Substitutions in a minibinder against phage T7 Ocr

A helical phenylalanine, surrounded by other nonpolar side chains and neighbored by a methionine-bearing loop, marked the binding site on Ocr, the DNA-mimicking protein of Escherichia phage T7. Mutants of a 94-residue minibinder were each compared with the reference, meaning the best design up to that point. Every structure and every effect on binding described here came from computation, with no experiment behind it.

Ocr sequence: MAMSNMTYNNVFDHAYEMLKENIRYDDIRDTDDLHDAIHMAADNAVPHYYADIFSVMASEGIDLEFEDSGLMPDTKDVIRILQARIYEQLTIDLWEDAEDLLNEYLEEVEEYEEDEE

Starting binder sequence: MKIAEFDYETLSGISSHVEVYLEGDKLVVKIVEVDNKTGEIKEYTIILKGNRKEDLKNLVDASQDLAALYLMIIKYQYAKGKLSEDVEVEVKVR

Predicted structure:
Amino acid sequence: MAMSNMTYNNVFDHAYEMLKENIRYDDIRDTDDLHDAIHMAADNAVPHYYADIFSVMASEGIDLEFEDSGLMPDTKDVIRILQARIYEQLTIDLWEDAEDLLNEYLEEVEEYEEDEE
Amino acid sequence: MKIAEFDYETLSGISSHVEVYLEGDKLVVKIVEVDNKTGEIKEYTIILKGNRKEDLKNLVDASQDLAALYLMIIKYQYAKGKLSEDVEVEVKVR
């Protein structure tokens, strides 16, 4: 299922900046420690765009009638559907950039430690 | 009594200002929605009772993002003619 490129790109850019901050704040120096940083970045970014993601799904004609009862679906069920639409691709894409972000951080740390005399 | 007030904006350029009032056994939600491309203003009044009142009351305390999603779902159901009897919606185009 495709999401609007504009909406996805905004979510990705937000999560990318959060990942960059997470690497610094948690002083991550090993690729083995990126997993939690990536998922936390996605968790911090995606909720800001729930209304946009929902709007895109509705406009694309995706069936959003979860019940024929006429009752509003449980918010947890809607959130689960939104997450299923975006999280897998988002984390894959963040992983593609994560090593570069880590290397940029490590280079900054190295320069600081070299200048500290 | 006003129990919540917040703004949200969609990437499509719709800006919304939301006020939530507790009035006895119901919540009254006032939304001013501005389409930044056309300048059109819509004013929503949403009245929630019963479980829908409790849902939104809990959501505004927990997360404005979730409250905004919940209200977007209500507007979607209004447009499809499928509102719960615990929800009333009125819209005025300014």

Target residues are prefixed with Ocr, singly or in groups, and all others belong to the binder. At the start, the binder's second helix lay across the site, with Leu69, Met72, Ile73 and Tyr76 around Ocr Phe54, while Leu11 reached in from a loop.

Mutant 1. Gln77 to Tyr replaced a second-helix residue that rested on Ocr Met72. Judged against the starting design, it conferred greatly improved predicted binding, and the mutant became the reference. The tyrosine lay against Ocr Leu71, Met72 and Pro73, and Arg52 gained a salt bridge to Ocr Asp74. A broad ring probably covered this nonpolar loop better than a flexible amide.

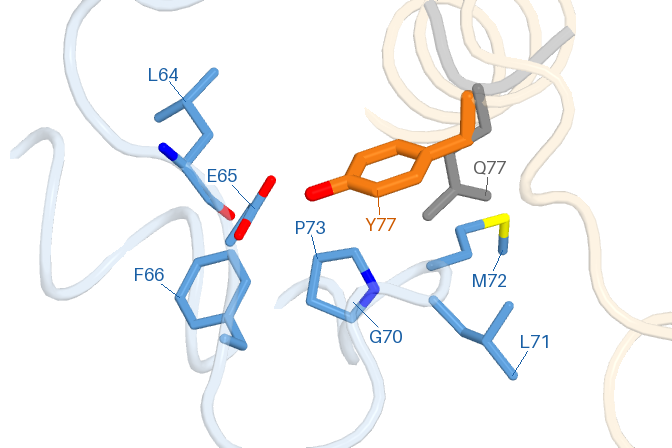
Gln77 to Tyr beside Ocr Leu71, Met72 and Pro73, with the old side chain gray, the new one orange and target residues blue. In every panel, a dashed line is a polar contact in that particular model; a bond that most other predictions lack is treated as absent in the text.

Mutant 2. Arg52 to Lys, in the first helix, was paired with Asp86 to Glu, in a loop without steady target contact. The arginine had touched Ocr Met72, hydrogen-bonded to its backbone and paired with Ocr Asp74. For predicted binding, the pair was neutral and was not kept. Lys52 retained only the packing, while Lys80 gained a salt bridge to Ocr Asp63. The lost bonds were perhaps minor or compensated.

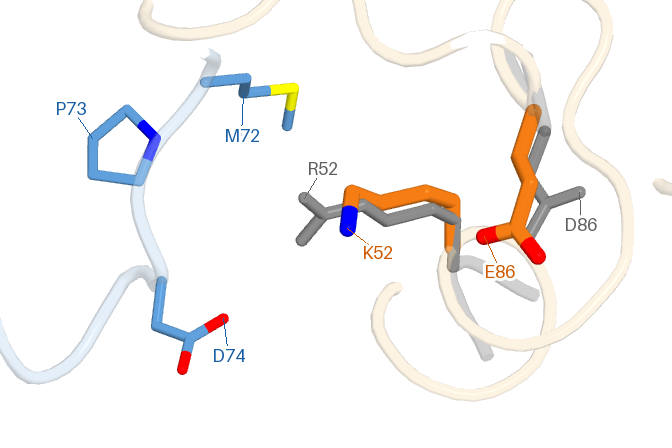
Arg52 to Lys and Asp86 to Glu, shown with Ocr Met72, Pro73 and Asp74.

Mutant 3. Ile74 to Leu altered another second-helix contact with Ocr Met72. With it, the binder was expected to bind about as tightly, so the reference stood. Leucine touched the same methionine, suggesting that either branching pattern served here.

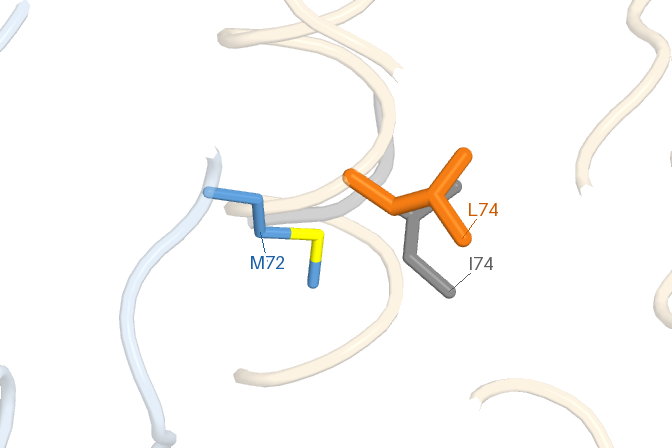
Ile74 to Leu beside Ocr Met72.

Mutant 4. Asp65 to Lys reversed the charge of a second-helix residue that touched Ocr Pro47 and hydrogen-bonded to Ocr His48. Relative to the reference, it conferred diminished predicted binding and was dropped. Lysine still met the histidine but made no hydrogen bond and left the proline. Although Ocr is acidic overall, this spot seemed to suit a carboxylate better than an amine.

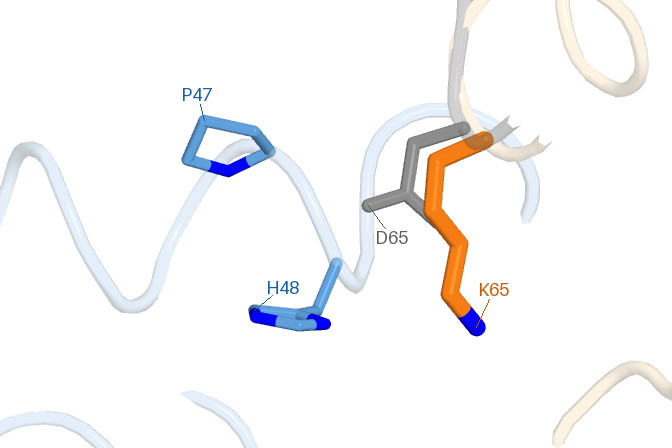
Asp65 to Lys near Ocr Pro47 and His48.

Mutant 5. Asp65 to Glu lengthened the partner of Ocr His48, and Ile73 to Met replaced a residue lying on Ocr Phe54, Met72, Pro73 and Val78. For modelled binding, the pair was beneficial, and both entered the reference. Glu65 kept the hydrogen bond, while Met73 exchanged Ocr Pro73 for Ocr Thr75. Flexible methionine may have fitted this patch better, but neither substitution was tested alone.

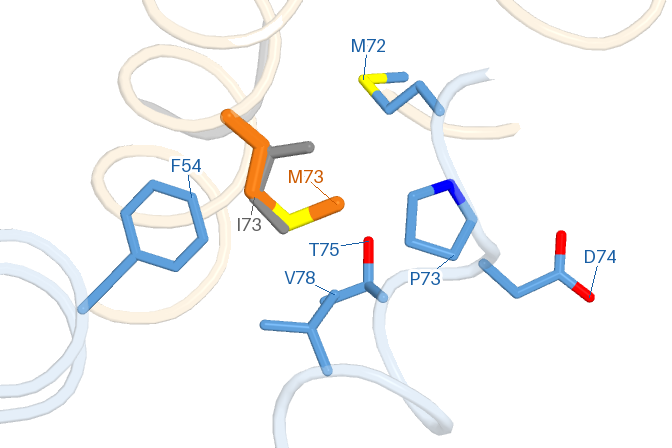
Ile73 to Met among Ocr Phe54, Met72, Thr75 and Val78.

Mutant 6. Arg52 to Trp, Tyr70 to Asn, Tyr76 to Asn and Lys82 to Tyr came together. Arg52 and Tyr70 had touched Ocr Met72, and Tyr76 had covered Ocr Phe54, Ala58 and Leu64. Lys82, in a loop, had met Ocr Leu71 and shared a backbone hydrogen bond with Ocr Met72. This binder was expected to bind far less tightly and was discarded. It could not be placed reliably on Ocr, so the loss of two helix rings was only a possible cause.

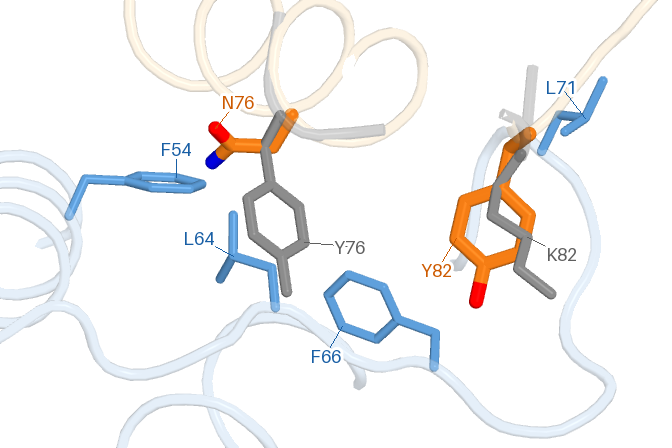
Tyr76 to Asn and Lys82 to Tyr with Ocr Phe54, Leu64 and Leu71, the old binder overlaid on the new pose.

Mutant 7. Asp61 to Glu, at a first-helix position without steady contact, joined Glu65 to Lys, Tyr76 to Glu and Tyr77 to Gln. Glu65 had bonded to Ocr His48, and the tyrosines had spanned Ocr Phe54, Ala58, Leu64, Met72 and Pro73. Against the reference, the set conferred greatly diminished computed binding and was not kept. The binder sat differently, with Lys65 pairing with Ocr Glu67 and Glu76 meeting Ocr Thr75, Lys76 and Ile79. Losing both rings plausibly helped dislodge it.

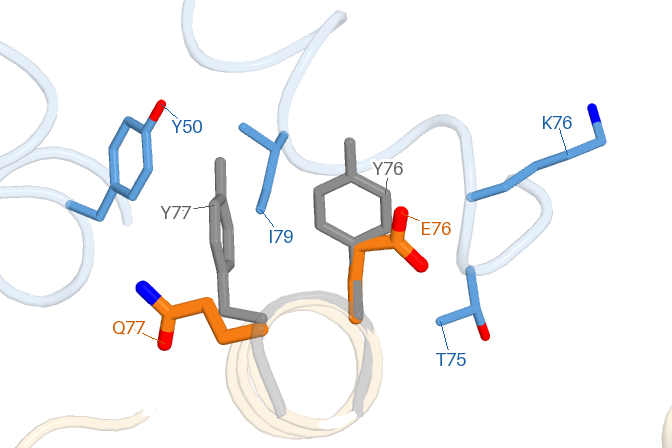
Tyr76 to Glu and Tyr77 to Gln with Ocr Tyr50, Thr75, Lys76 and Ile79, the old binder overlaid on the new pose.

Mutant 8. Tyr76 to Glu and Lys82 to Leu changed the ring over Ocr Phe54, Ala58 and Leu64 and the loop contact with Ocr Leu71 and Met72. For predicted binding, they were strongly detrimental, and the reference stood. Glu76 no longer reached Ocr Leu64, and Leu82 touched only Ocr Gly70. A carboxylate against nonpolar surface was probably costly, though the lost backbone bond at position 82 may have contributed.

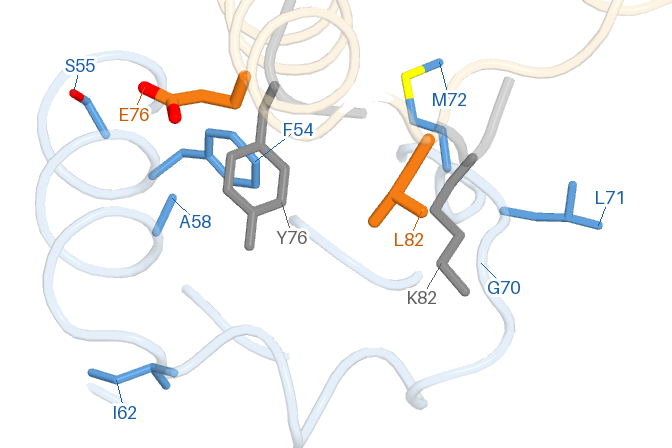
Tyr76 to Glu and Lys82 to Leu near Ocr Phe54, Ala58, Gly70 and Leu71.

Mutant 9. Thr10 to Leu, Leu11 to Arg and Ser12 to Tyr altered the first strand and following loop, alongside Arg52 to Trp next to Ocr Met72. Leu11 had nestled among Ocr Thr7, Asn10, Tyr49 and Asp52, while its two neighbors only grazed the target. The mutant was expected to bind much less tightly and was dropped. No dependable arrangement emerged to explain this, although arginine may have fitted the leucine's niche poorly.

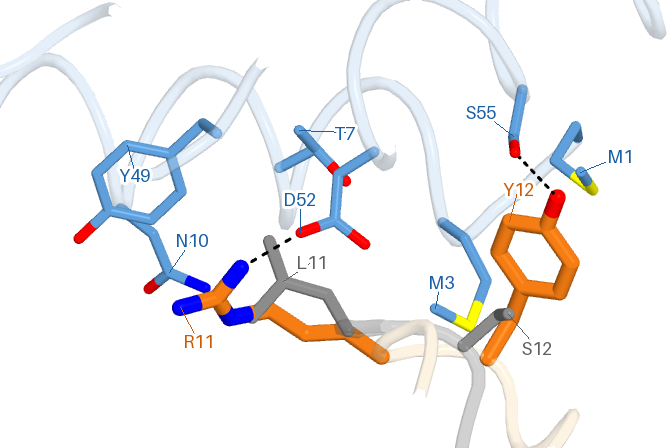
Leu11 to Arg and Ser12 to Tyr with Ocr Thr7, Asn10, Tyr49 and Asp52.

Mutant 10. Leu11 to Pro, Glu65 to Tyr, Met73 to Ile and Lys82 to Leu changed residues whose partners included, respectively, Ocr Tyr49, His48, Phe54 and Leu71. Compared with the reference, they conferred diminished predicted binding and were not retained. The binder shifted. Tyr65 still bonded to Ocr His48, but Pro11 touched only Ocr Asp52, Ile73 left Ocr Met72, and the backbone bonds at positions 11 and 82 disappeared. Proline lacks an amide hydrogen, which probably explained the bond lost at 11.

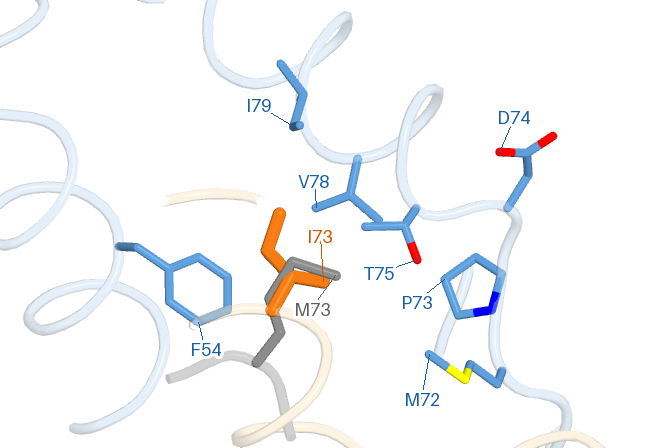
Met73 to Ile among Ocr Phe54, Met72, Val78 and Ile79.

Mutant 11. Thr10 to Leu, Val60 to Leu, Met72 to Leu and Tyr76 to His were combined. Thr10 had brushed Ocr Asp52, and Val60, in the first helix, had no steady partner. The binder's Met72 had touched Ocr Ala51, Phe54 and Ser55, and Tyr76 had covered Ocr Phe54, Ala58 and Leu64. For computed binding, the set was beneficial, and all four entered the reference. Leu10 settled on Ocr Ala51 and Asp52, while Leu72 and His76 stayed on Ocr Phe54 with smaller footprints. The added packing at position 10 was a plausible but unisolated cause.

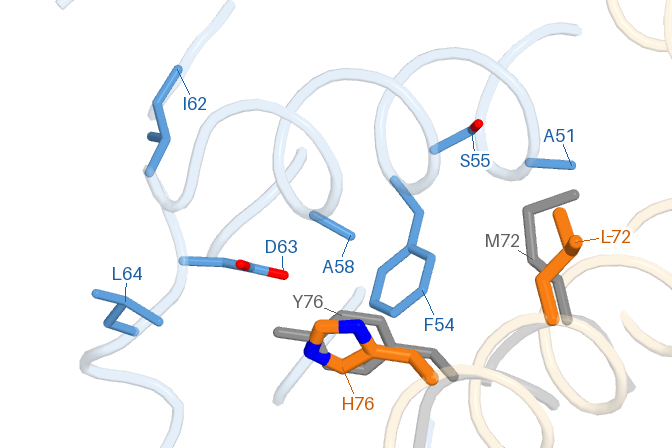
Tyr76 to His and Met72 to Leu beside Ocr Ala51, Phe54 and Ala58.

Mutant 12. Leu66 to Met, Leu69 to Phe, His76 to Phe and Lys80 to Arg all lay in the second helix. Both leucines had touched Ocr Tyr50, with Leu69 also reaching Ocr Phe54, Ile79 and Leu82. His76 had met Ocr Phe54 and Ala58, and Lys80 nothing consistently. The binder was expected to bind about as tightly, so the reference remained. Both phenylalanines spread over more of Ocr and Arg80 paired with Ocr Glu65, but Leu72 lost Ocr Phe54. The larger rings may have displaced existing packing.

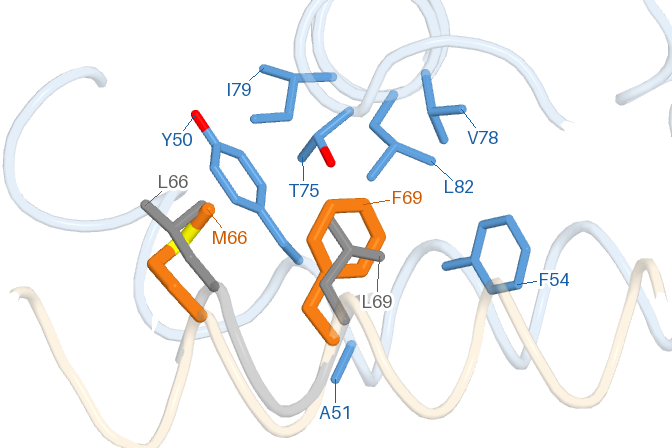
Leu69 to Phe and Leu66 to Met near Ocr Tyr50, Phe54, Ile79 and Leu82.

Mutant 13. Met73 to Ile and Tyr77 to Asn replaced residues that together covered Ocr Phe54, Met72, Pro73, Thr75 and Val78. Judged against the reference, they conferred sharply diminished predicted binding and were discarded. Ile73 lost Ocr Met72, Asn77 only skimmed that loop, and the backbone bond from Lys82 vanished. A small amide probably left the loop poorly covered, consistent with mutant 1.

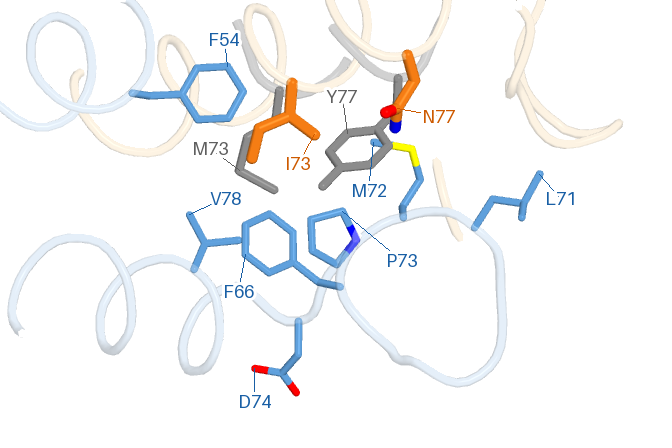
Met73 to Ile and Tyr77 to Asn beside Ocr Phe54, Leu71, Met72 and Pro73.

Mutant 14. Leu10 to Thr and Leu72 to Met reverted two contacts with Ocr Ala51, while Met73 to Ala and Lys82 to Leu altered two partners of Ocr Met72. For modelled binding, the set was highly detrimental and was dropped. Thr10 made only glancing contact, the binder's Met72 missed Ocr Phe54, and Ala73 reached nothing but that ring. Leu82 kept the backbone bond, so lost packing seemed the likelier cause.

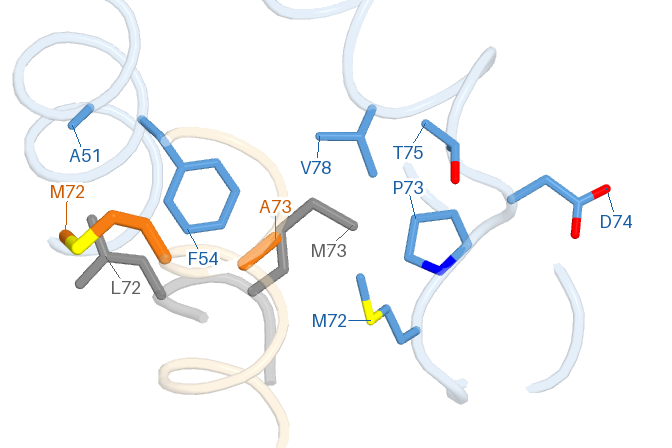
Met73 to Ala and Leu72 to Met with Ocr Ala51, Phe54, Met72 and Val78.

Mutant 15. Leu11 to Lys changed the residue tucked beside Ocr Tyr49, Leu69 to Phe and Met73 to Phe enlarged two partners of Ocr Phe54, and Lys82 to Leu altered a contact with Ocr Gly70 and Met72. With these, the binder was expected to bind far less tightly, and none was kept. Both rings packed broadly, but Lys11 left its niche, Leu10 slipped off Ocr Ala51 and Asp52, and position 82 lost its backbone bond. The disturbed loops may have outweighed any central gain.

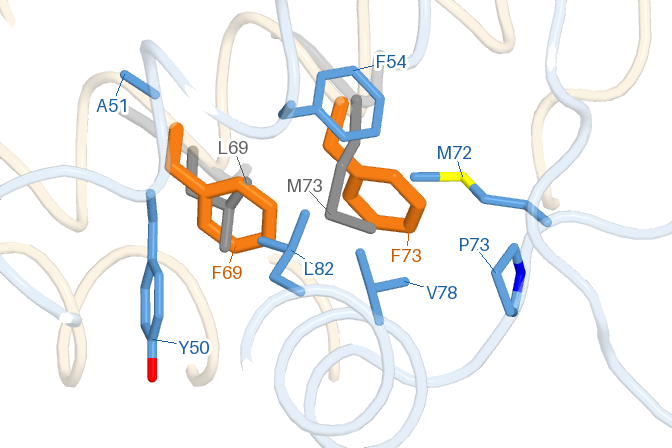
Leu69 to Phe and Met73 to Phe among Ocr Tyr50, Phe54, Met72 and Val78.

Mutant 16. Leu69 to Ile reshaped the contact with Ocr Tyr50, Phe54, Ile79 and Leu82, and Tyr77 to Phe removed a hydroxyl from the ring on Ocr Met72 and Pro73. Relative to the reference, the pair conferred greatly diminished predicted binding and was set aside. Phe77 kept both partners, whereas Ile69 reached only Ocr Tyr50 and Ala51. Branching close to the backbone probably hindered its reach, though a role for the hydroxyl was not excluded.

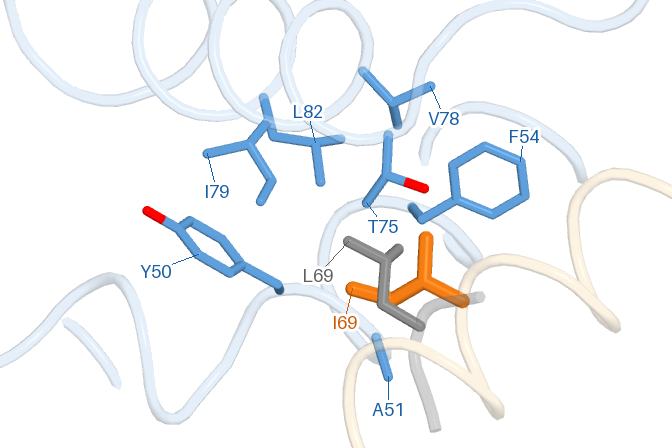
Leu69 to Ile with Ocr Tyr50, Ala51, Phe54, Ile79 and Leu82.

Mutant 17. Glu65 to Lys, at a position by then only grazing Ocr Pro47 and His48, accompanied Leu72 to Met, Met73 to Phe and His76 to Ser, all at contacts with Ocr Phe54. For computed binding, the set was severely detrimental, and the reference stood. The binder's placement was too uncertain to interpret, but disturbing so much packing around one ring could have been responsible.

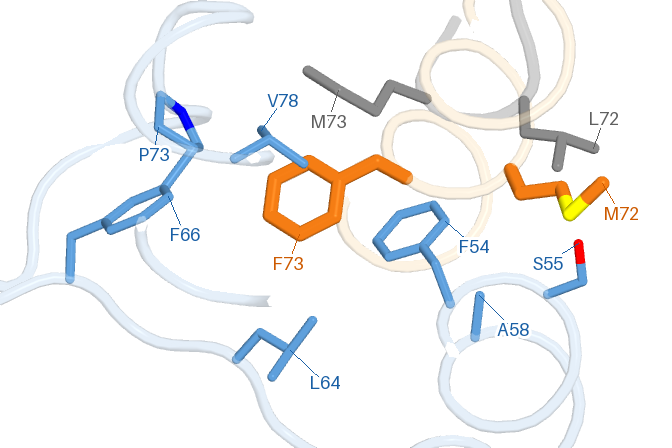
Met73 to Phe and Leu72 to Met with Ocr Phe54, Ser55, Ala58 and Val78.

Mutant 18. Leu10 to Ile changed the contact with Ocr Ala51 and Asp52, and Tyr70 to Phe changed a second-helix ring on Ocr Met72. The binder was expected to bind about as tightly, and neither substitution was adopted. Both residues kept their partners, suggesting that branching at 10 and the hydroxyl at 70 mattered little.

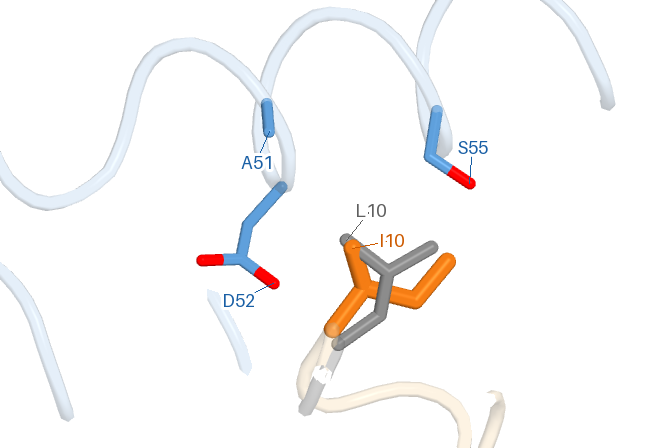
Leu10 to Ile beside Ocr Ala51, Asp52 and Ser55.

The best design overall was mutant 11, predicted to bind far better than the start. It carried Thr10 to Leu, Val60 to Leu, Asp65 to Glu, Met72 to Leu, Ile73 to Met, Tyr76 to His and Gln77 to Tyr.

Final binder sequence: MKIAEFDYELLSGISSHVEVYLEGDKLVVKIVEVDNKTGEIKEYTIILKGNRKEDLKNLLDASQELAALYLLMIKHYYAKGKLSEDVEVEVKVR

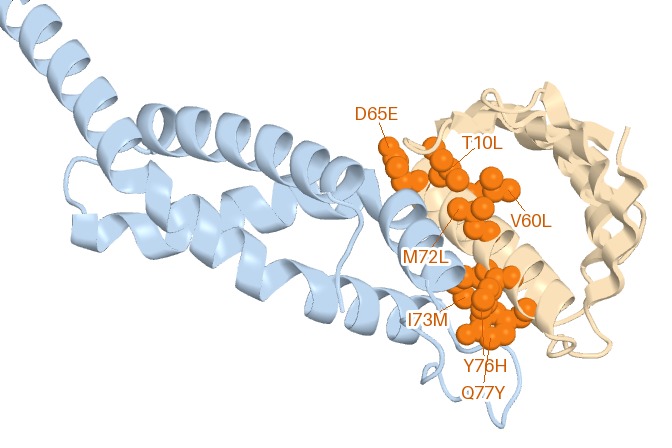
The final complex, with Ocr pale blue, the binder pale orange and side chains that differ from the start as orange spheres.

The predictions favored a largely nonpolar helix face covering both Ocr Phe54 and the loop around Ocr Met72. The clearest preference, shown by a single substitution, was for tyrosine over glutamine at 77. Evidence from combined substitutions pointed to leucine at 69, reaching Ocr Ile79 and Leu82, with an aliphatic residue at 72, methionine at 73 and a ring at 76. At the edges, the models favored leucine at 11, a nonpolar neighbor at 10, an acid rather than lysine at 65, and a backbone hydrogen bond from Lys82 to Ocr Met72.

Designs fared poorly in the predictions when they included glutamate or small polar residues at 76, amides at 77, alanine at 73, isoleucine at 69, or proline or a positive charge at 11, although none of these losses was isolated. Conservative exchanges at 52, 70 and 74 were tolerated, and new salt bridges at the rim brought no consistent predicted gain.